# Substitutions in a minibinder against a Bacillales EVE domain

The binder covers a surface of loops, helices and strands on an EVE domain-containing protein from Bacillales. Lysines and arginines flank a stretch of exposed backbone and nonpolar side chains. The 74-residue minibinder meets this surface mainly with its first helix and the following loop.

Target sequence: MEKLICFSASSFGKAYANFMRAVAKPSRINEQHQKEWDFIGSELYSVWAMKYSKKNNLLWNKINIGDMALFYGDRKFIGYGRIKFTVQNERIAKEYFHDPIYSLIIGLEPVVLVESNREKMWQLFRYAAGARVQGMMIPNLQKQQRILSNYETIFDFLKYILDLDEMPDHEAL

Starting binder: NEEIIDRLDYLKHIAMWARFFAEDLYEGKPPDDNYEDEKVKKIFKSMSKEELKELIEILEEIEEDLQIMIKALQ

Predicted starting complex, target first:
């Protein structure tokens, strides 16, 4: 079952700059990094990452291929995309984040940039007005089930909360 | 009560990330760049190692108590 995962990319630190460099500008993963990981291929990816630590590794290992990422910064949603791979890789970390410590890599289909208020999601999740996405937030099982009882897919939920009126009705091709 | 559980779960989440930030500072490591609360960052960066250690222990206790409350309501 796919799930929603939220990531913070606050403008008050390096996170928003990293988002704009590595996520908002999709790129091909350098072939030198890919020789051991054929599934990465030569497609364009948005690249996000978590700093390596035991605690972050536990969170990162909860990510499944096909999960939907929702990026948050400065009290608004700034992008979304489907997760295509996860890999621990210091060479990718050094290339995209300029520090090998960001080795918990999250590869996504090219992230669609948005600028949407958070109100609809806050209402559904019953968050107080002062709440924020901090770090990596996986809404708990109850919240995930609440999404799927009201929407057929996580993407259908995102269409609602992000006001994606211009999206195709279905995969035509 | 679903609303109470939703609120407690959020509080546990923010306590956990505040602890992560404090732990990085205590260990002399750069904290995660994706921490949204600028006021908390300034406060934690001004704390001594001893103050950070005490804060980390308090946040661990808060997280544990919040989890106990969530389980009791389920």
């Amino acid at each position: 079952m796919e799930k929603l995962i939220c990531f913070s990319a606050s403008s008050f630190g390096k996170a928003y700059a990293n988002f704009m460099r590595a996520v908002a500008k999709p790129s091909r993963i350098n072939e030198q990094h890919q020789k051991e990981w054929d599934f990465i291929g030569s497609e364009l990816y948005s690249v996000w990452a978590m700093k390596y630590s035991k605690k972050n590794n536990l969170l990162w290992n909860k990510i499944n291929i096909g999960d939907m990422a929702l990026f948050y910064g400065d009290r608004k949603f700034i992008g979304y995309g489907r997760i295509k791979f996860t890999v621990q890789n210091e060479r990718i970390a050094k290339e995209y984040f300029h520090d090998p410590i960001y080795s918990l890599i999250i590869g996504l289909e090219p992230v669609v940039l948005v600028e949407s208020n958070r109100e609809k999601m806050w209402q559904l999740f019953r968050y107080a007005a002062g709440a924020r996405v901090q770090g990596m937030m996986i809404p708990n099982l109850q919240k995930q089930q609440r999404i799927l009882s009201n929407y057929e897919t996580i993407f259908d939920f995102l269409k609602y909360i992000l006001d994606l009126d211009e999206m195709p009705d279905h995969e035509a091709l | 009560n679903e609303e109470i559980i939703d609120r407690l779960d959020y509080l546990k989440h923010i306590a956990m990330w505040a602890r992560f930030f404090a732990e990085d500072l205590y260990e002399g490591k750069p904290p995660d760049d994706n921490y949204e609360d600028e006021k908390v960052k300034k406060i934690f960066k001004s704390m001594s190692k001893e103050e950070l250690k005490e804060l980390i222990e308090i946040l661990e206790e808060i997280e544990e108590d919040l989890q106990i409350m969530i389980k009791a309501l389920q």

All structures and binding effects here are predictions, not measurements. Each mutant is built from the current lead, initially the starting binder, and compared with it. Substitutions are always in the binder.

## E to A at position 23, D to N at 33

E23 forms a salt bridge with target K55, while D33 rests against target K14 and A15 and hydrogen-bonds to Y102. With these substitutions, predicted binding suffers. No reliable pose emerges, but removing negative charge beside lysines is a plausible cause. The lead stays.

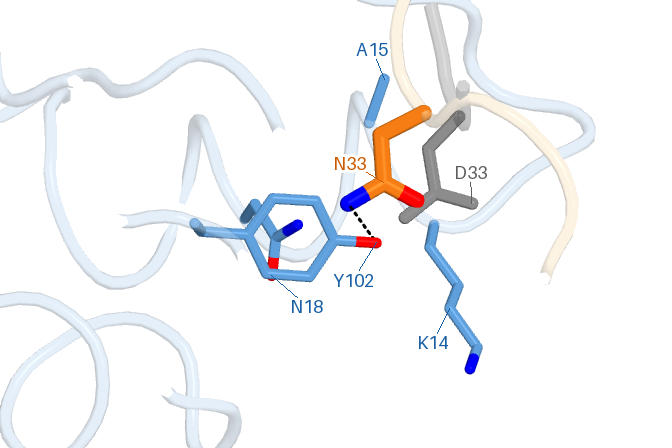
D to N at position 33 near target K14, A15 and Y102, with the old side chain gray, the new one orange and the target blue. Throughout, dashed lines are the polar contacts of just the one model drawn; only those that persist from model to model count as bonds in the text.

## D to E at position 33, E to F at 36

D33 hydrogen-bonds to target Y102. E36 hydrogen-bonds to target S8 and lies against S10 and Y72, near the like-charged D74. When this mutant is modeled, the complex is greatly destabilized. Its placement is uncertain; a longer acid or a bulky ring may fit this polar patch poorly.

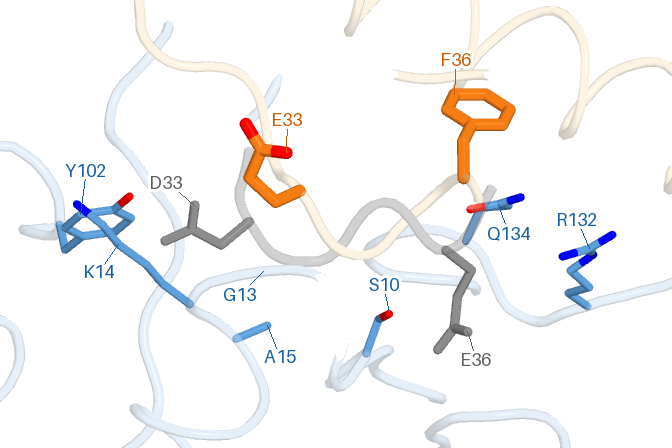
E to F at 36 and D to E at 33, overlaid on the earlier pose near target S10, K14, Y102 and Q134.

## D to Q at position 6, R to L at 7, Y to H at 35, E to Q at 36

D6 forms salt bridges with target R126 and R146, and R7 bonds to the R126 backbone. Y35 leans on target Q134, and E36 bonds to S8. The mutant likely ranks far below the current lead. No dependable pose results, though neutralizing D6 between arginines is one suspect.

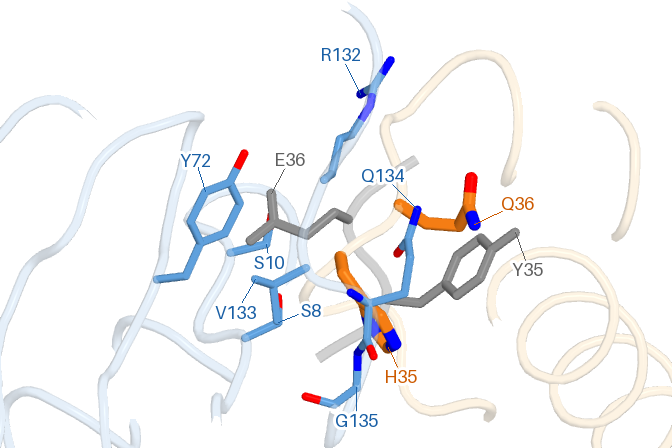
E to Q at 36 and Y to H at 35, overlaid on the earlier pose near target S8, Y72 and Q134.

## Y to R at position 35, K to E at 39, L to A at 66, Q to E at 67

Y35 leans on target Q134, while K39, L66 and Q67 make no lasting target contact. The predicted effect is strongly favorable, and this mutant becomes the current lead.

R35 only grazes target S10, F12 and Q134, and the other new residues stay off the interface. Binder D9 gains contacts with target N140 and K143, and binder N34 with S10, while binder H13, D32 and D33 give some up. The added acids may suit the basic surface, but no single substitution can be credited.

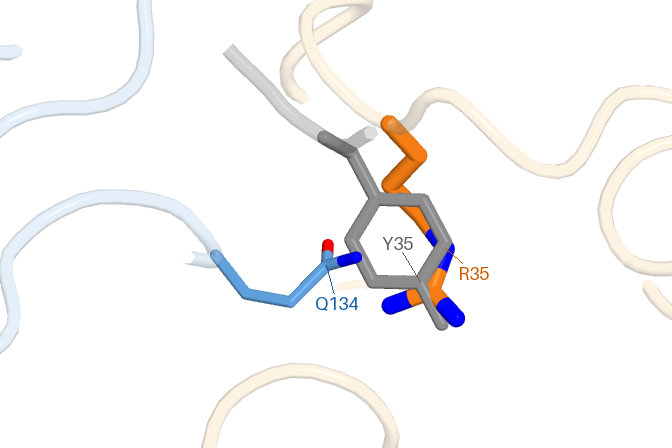
Y to R at position 35 beside target Q134.

## D to N at position 24, D to S at 32

D24 forms a salt bridge with target K55, and D32 brushes target K51 and N56. The mutant shows much poorer predicted binding. N24 now only skims K55, and S32 has no persistent contact. An amide can hydrogen-bond but cannot balance a lysine's charge, which may explain part of the loss.

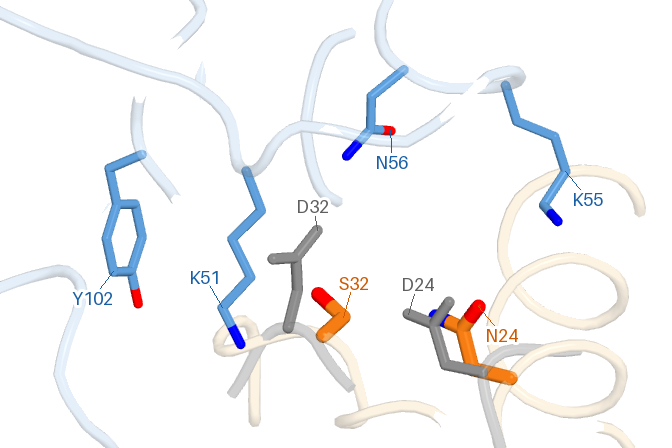
D to N at 24 and D to S at 32 near target K51, K55 and N56.

## E to Q at position 3, D to N at 9, F to Y at 20, D to N at 24

E3 touches target R126, D9 pairs with K143, F20 lies on K55 and L59, and D24 pairs with K55. In the model, this set seems to hurt binding badly. The pose is unresolved, but trading acids for amides probably reduces attraction to the basic surface.

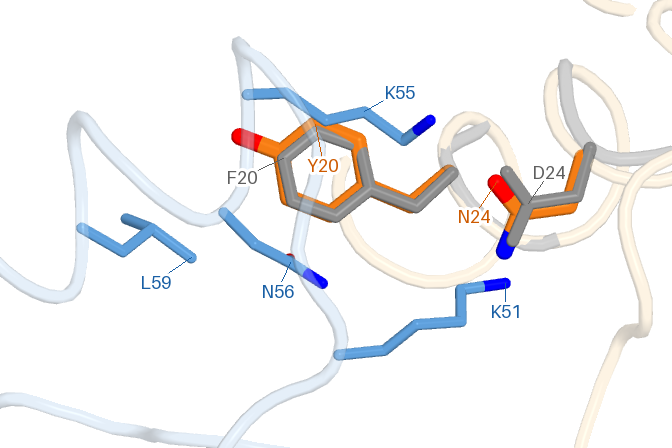
F to Y at 20 and D to N at 24, overlaid on the earlier pose near target K51, K55 and L59.

## I to M at position 5, D to E at 6, Y to I at 10, M to T at 16

I5 touches target Q142, D6 pairs with R126 and R146, and M16 touches L59. Y10 lies against target Y127 and A131 and bonds to the R132 backbone. Predicted binding drops sharply, and no trustworthy pose is found. Isoleucine lacks tyrosine's ring and hydroxyl, and glutamate may overreach at 6, but these effects cannot be separated.

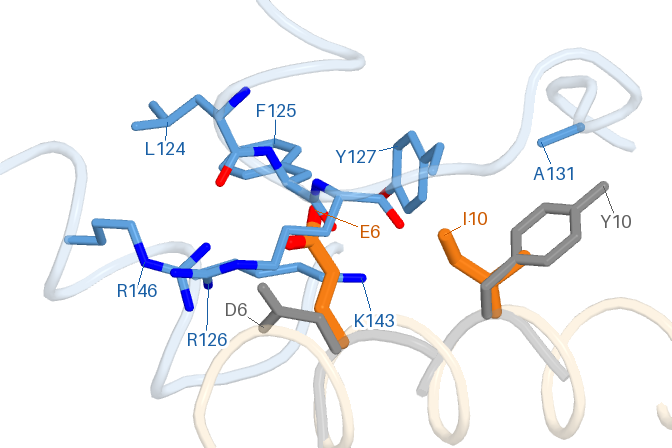
D to E at 6 and Y to I at 10, overlaid on the earlier pose near target R126, Y127 and R146.

## F to L at position 21, I to A at 43

Neither F21 nor I43 stays in contact with the target. The modeled complex is stabilized, and this mutant becomes the current lead.

The smaller side chains also stay off the interface. Binder H13 and I14 gain contact with target Q134, and binder D32 recovers a hydrogen bond to N56, while binder N34 loses its bond to S10. Repacking within the binder may present its interface better.

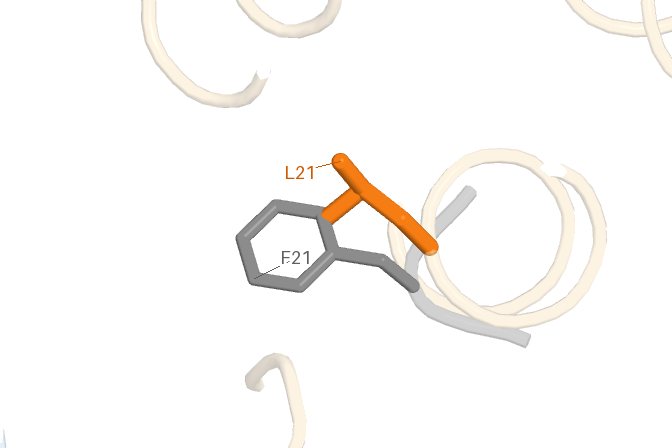
F to L at position 21, with no target residue close enough to draw.

## H to Y at position 13, F to E at 20, N to T at 34, R to W at 35

H13 touches target Q134 and M137, and F20 covers K55 and L59. The backbones of N34 and R35 bond to target G135 and S10, respectively. The mutant likely ranks far below the current lead.

Y13 keeps the histidine's contacts, but E20 leaves L59. T34 shifts from G135 to S8, and W35 from S10 to Q134. Lost nonpolar cover and a rearranged loop may outweigh a new salt bridge between binder D37 and target R132.

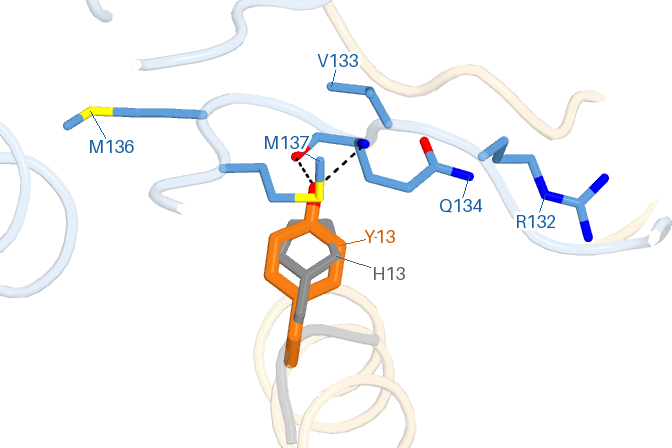
H to Y at position 13 near target Q134, M136 and M137.

## I to V at position 5, D to Q at 6

I5 touches target Q142, while D6 nestles against F125 and K143 and pairs with R126 and R146. The computed effect is strongly unfavorable. No convincing pose is available, but glutamine cannot form salt bridges, and valine has less reach than isoleucine.

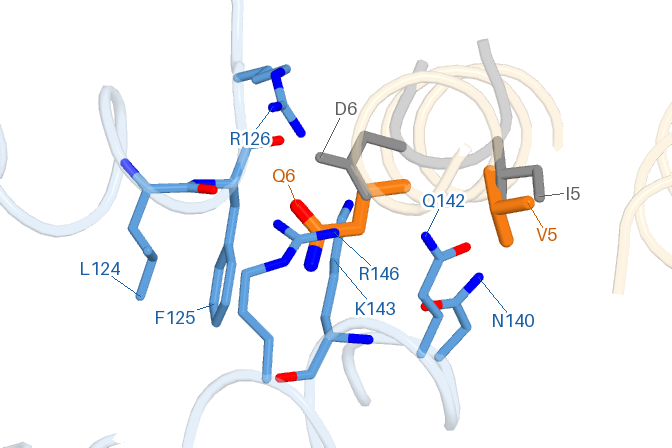
D to Q at 6 and I to V at 5, overlaid on the earlier pose near target R126, Q142 and R146.

## F to I at position 20, D to H at 37

F20 lies across target K55 and L59, and D37 touches Q134. This mutant shows far weaker predicted binding, with an uncertain pose. A flat phenyl ring may cover the leucine and the lysine's hydrocarbon stem better than a branched chain, though losing the acid at 37 could also matter.

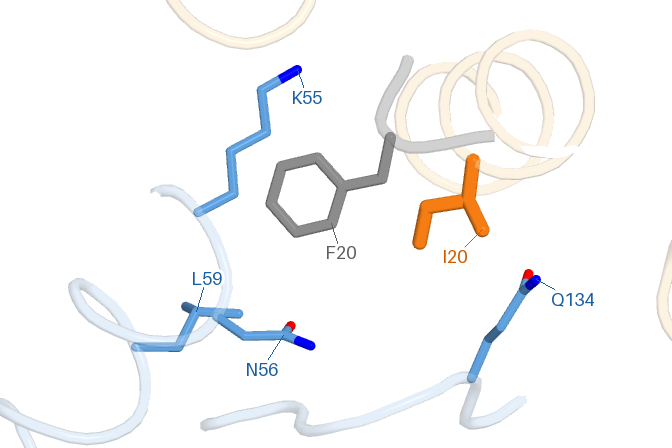
F to I at position 20 near target K55 and L59.

## E to Y at position 2, I to M at 5

E2 forms salt bridges with target R126 and R146, and I5 touches Q142. The pair seems to hurt binding in the model. M5 still reaches Q142, whereas Y2 merely rests on R146, and binder D6 loses its close fit against R126. The missing charge at 2 is the likelier cause.

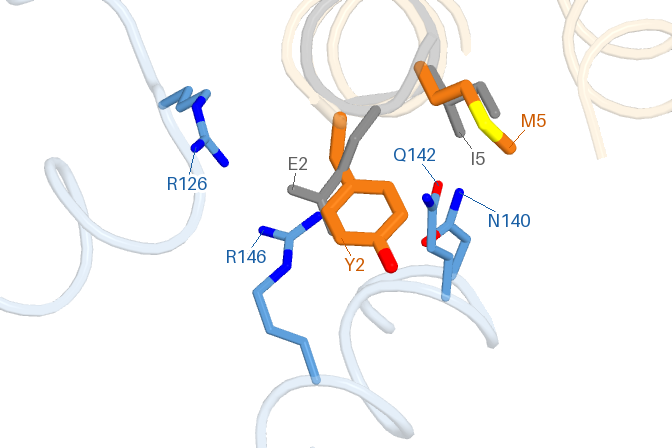
E to Y at 2 and I to M at 5 near target R126, Q142 and R146.

## E to G at position 2, D to L at 6, R to T at 7, P to V at 30

E2 and D6 both pair with target R126 and R146. R7 grazes target R126, and P30 grazes K51. Predicted binding suffers severely. The model cannot place the binder with confidence, plausibly because these arginines lose their acidic partners.

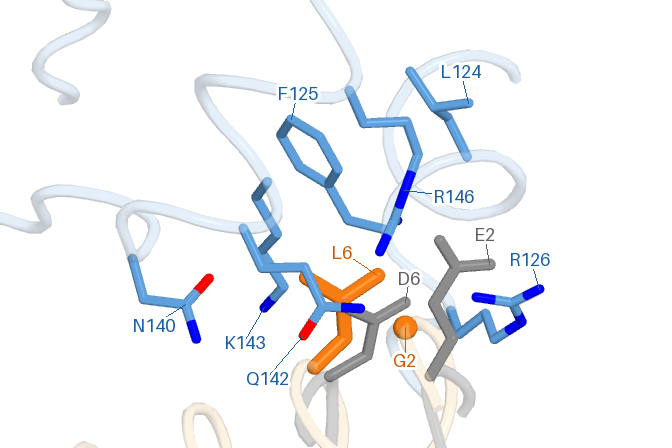
D to L at 6 and E to G at 2, overlaid on the earlier pose near target R126, K143 and R146.

## D to P at position 6, I to Y at 14

D6 pairs with target R126 and R146, and I14 touches Q134. The modeled complex is greatly destabilized and has no settled pose. Proline removes the charge and tends to disrupt helices, while tyrosine may crowd Q134.

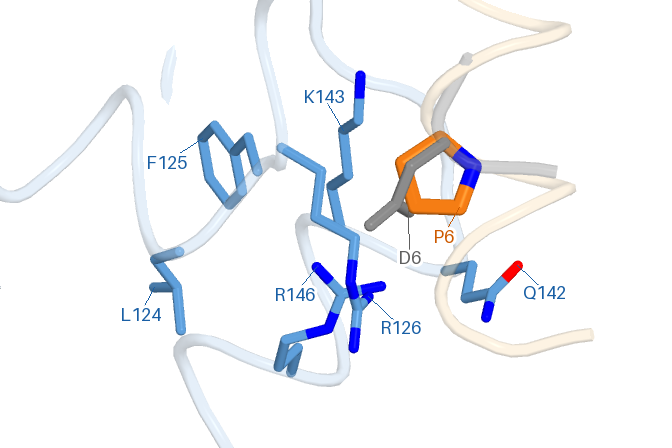
D to P at position 6, overlaid on the earlier pose near target R126, K143 and R146.

## E to D at position 2, F to L at 20

E2 reaches target R126 and R146, and F20 covers K55 and L59. Although both substitutions are conservative, the mutant likely ranks far below the current lead. Without a reliable pose the reason is a guess: aspartate may fall short of the arginines, and leucine lacks the broad ring.

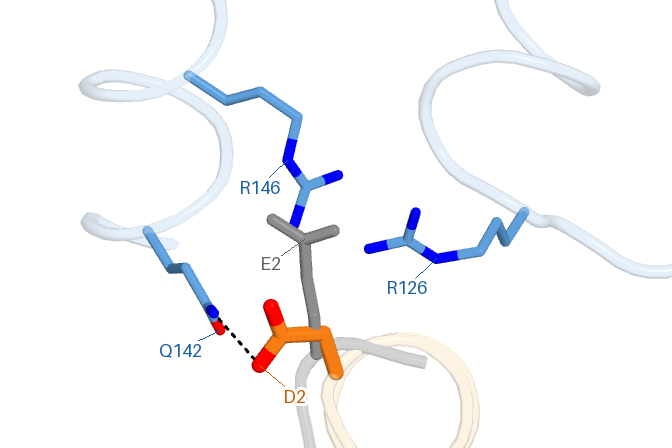
E to D at position 2 near target R126, Q142 and R146.

## The resulting design and what the target favors

The best design carries Y to R at position 35, K to E at 39, L to A at 66, Q to E at 67, F to L at 21 and I to A at 43. It is predicted to bind far better than the starting binder, with a confidently modeled interface.

Final binder: NEEIIDRLDYLKHIAMWARFLAEDLYEGKPPDDNREDEEVKKAFKSMSKEELKELIEILEEIEEDAEIMIKALQ

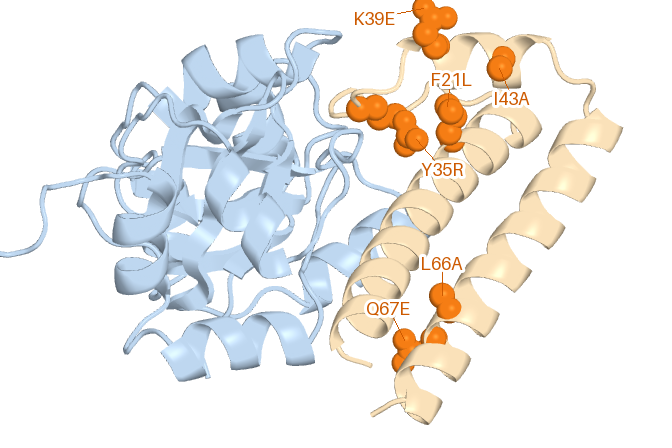
The final complex, with the target pale blue, the binder pale orange and side chains that differ from the start as orange spheres.

The predictions favor acids facing the target's basic residues: binder E2 and D6 at R126 and R146, D9 at K143, and D24 at K55. Between them, binder Y10, H13 and W17 combine ring packing with hydrogen bonds to the target backbone at R132, Q134 and M136, although W17 is never varied. Binder M16 and F20 provide nonpolar cover for target L59. In the loop, the models favor polar residues, with binder D33 bonding to target Y102, N34 to G135, and E36 to D74, R132 and Q134.

The predictions argue against neutralizing or resizing the interface acids, replacing F20, or putting a bulky ring at 36. Because substitutions always come in groups, each of these position-specific lessons is an inference. The predicted gains come from substitutions mostly outside the interface, which leave its main contacts in place.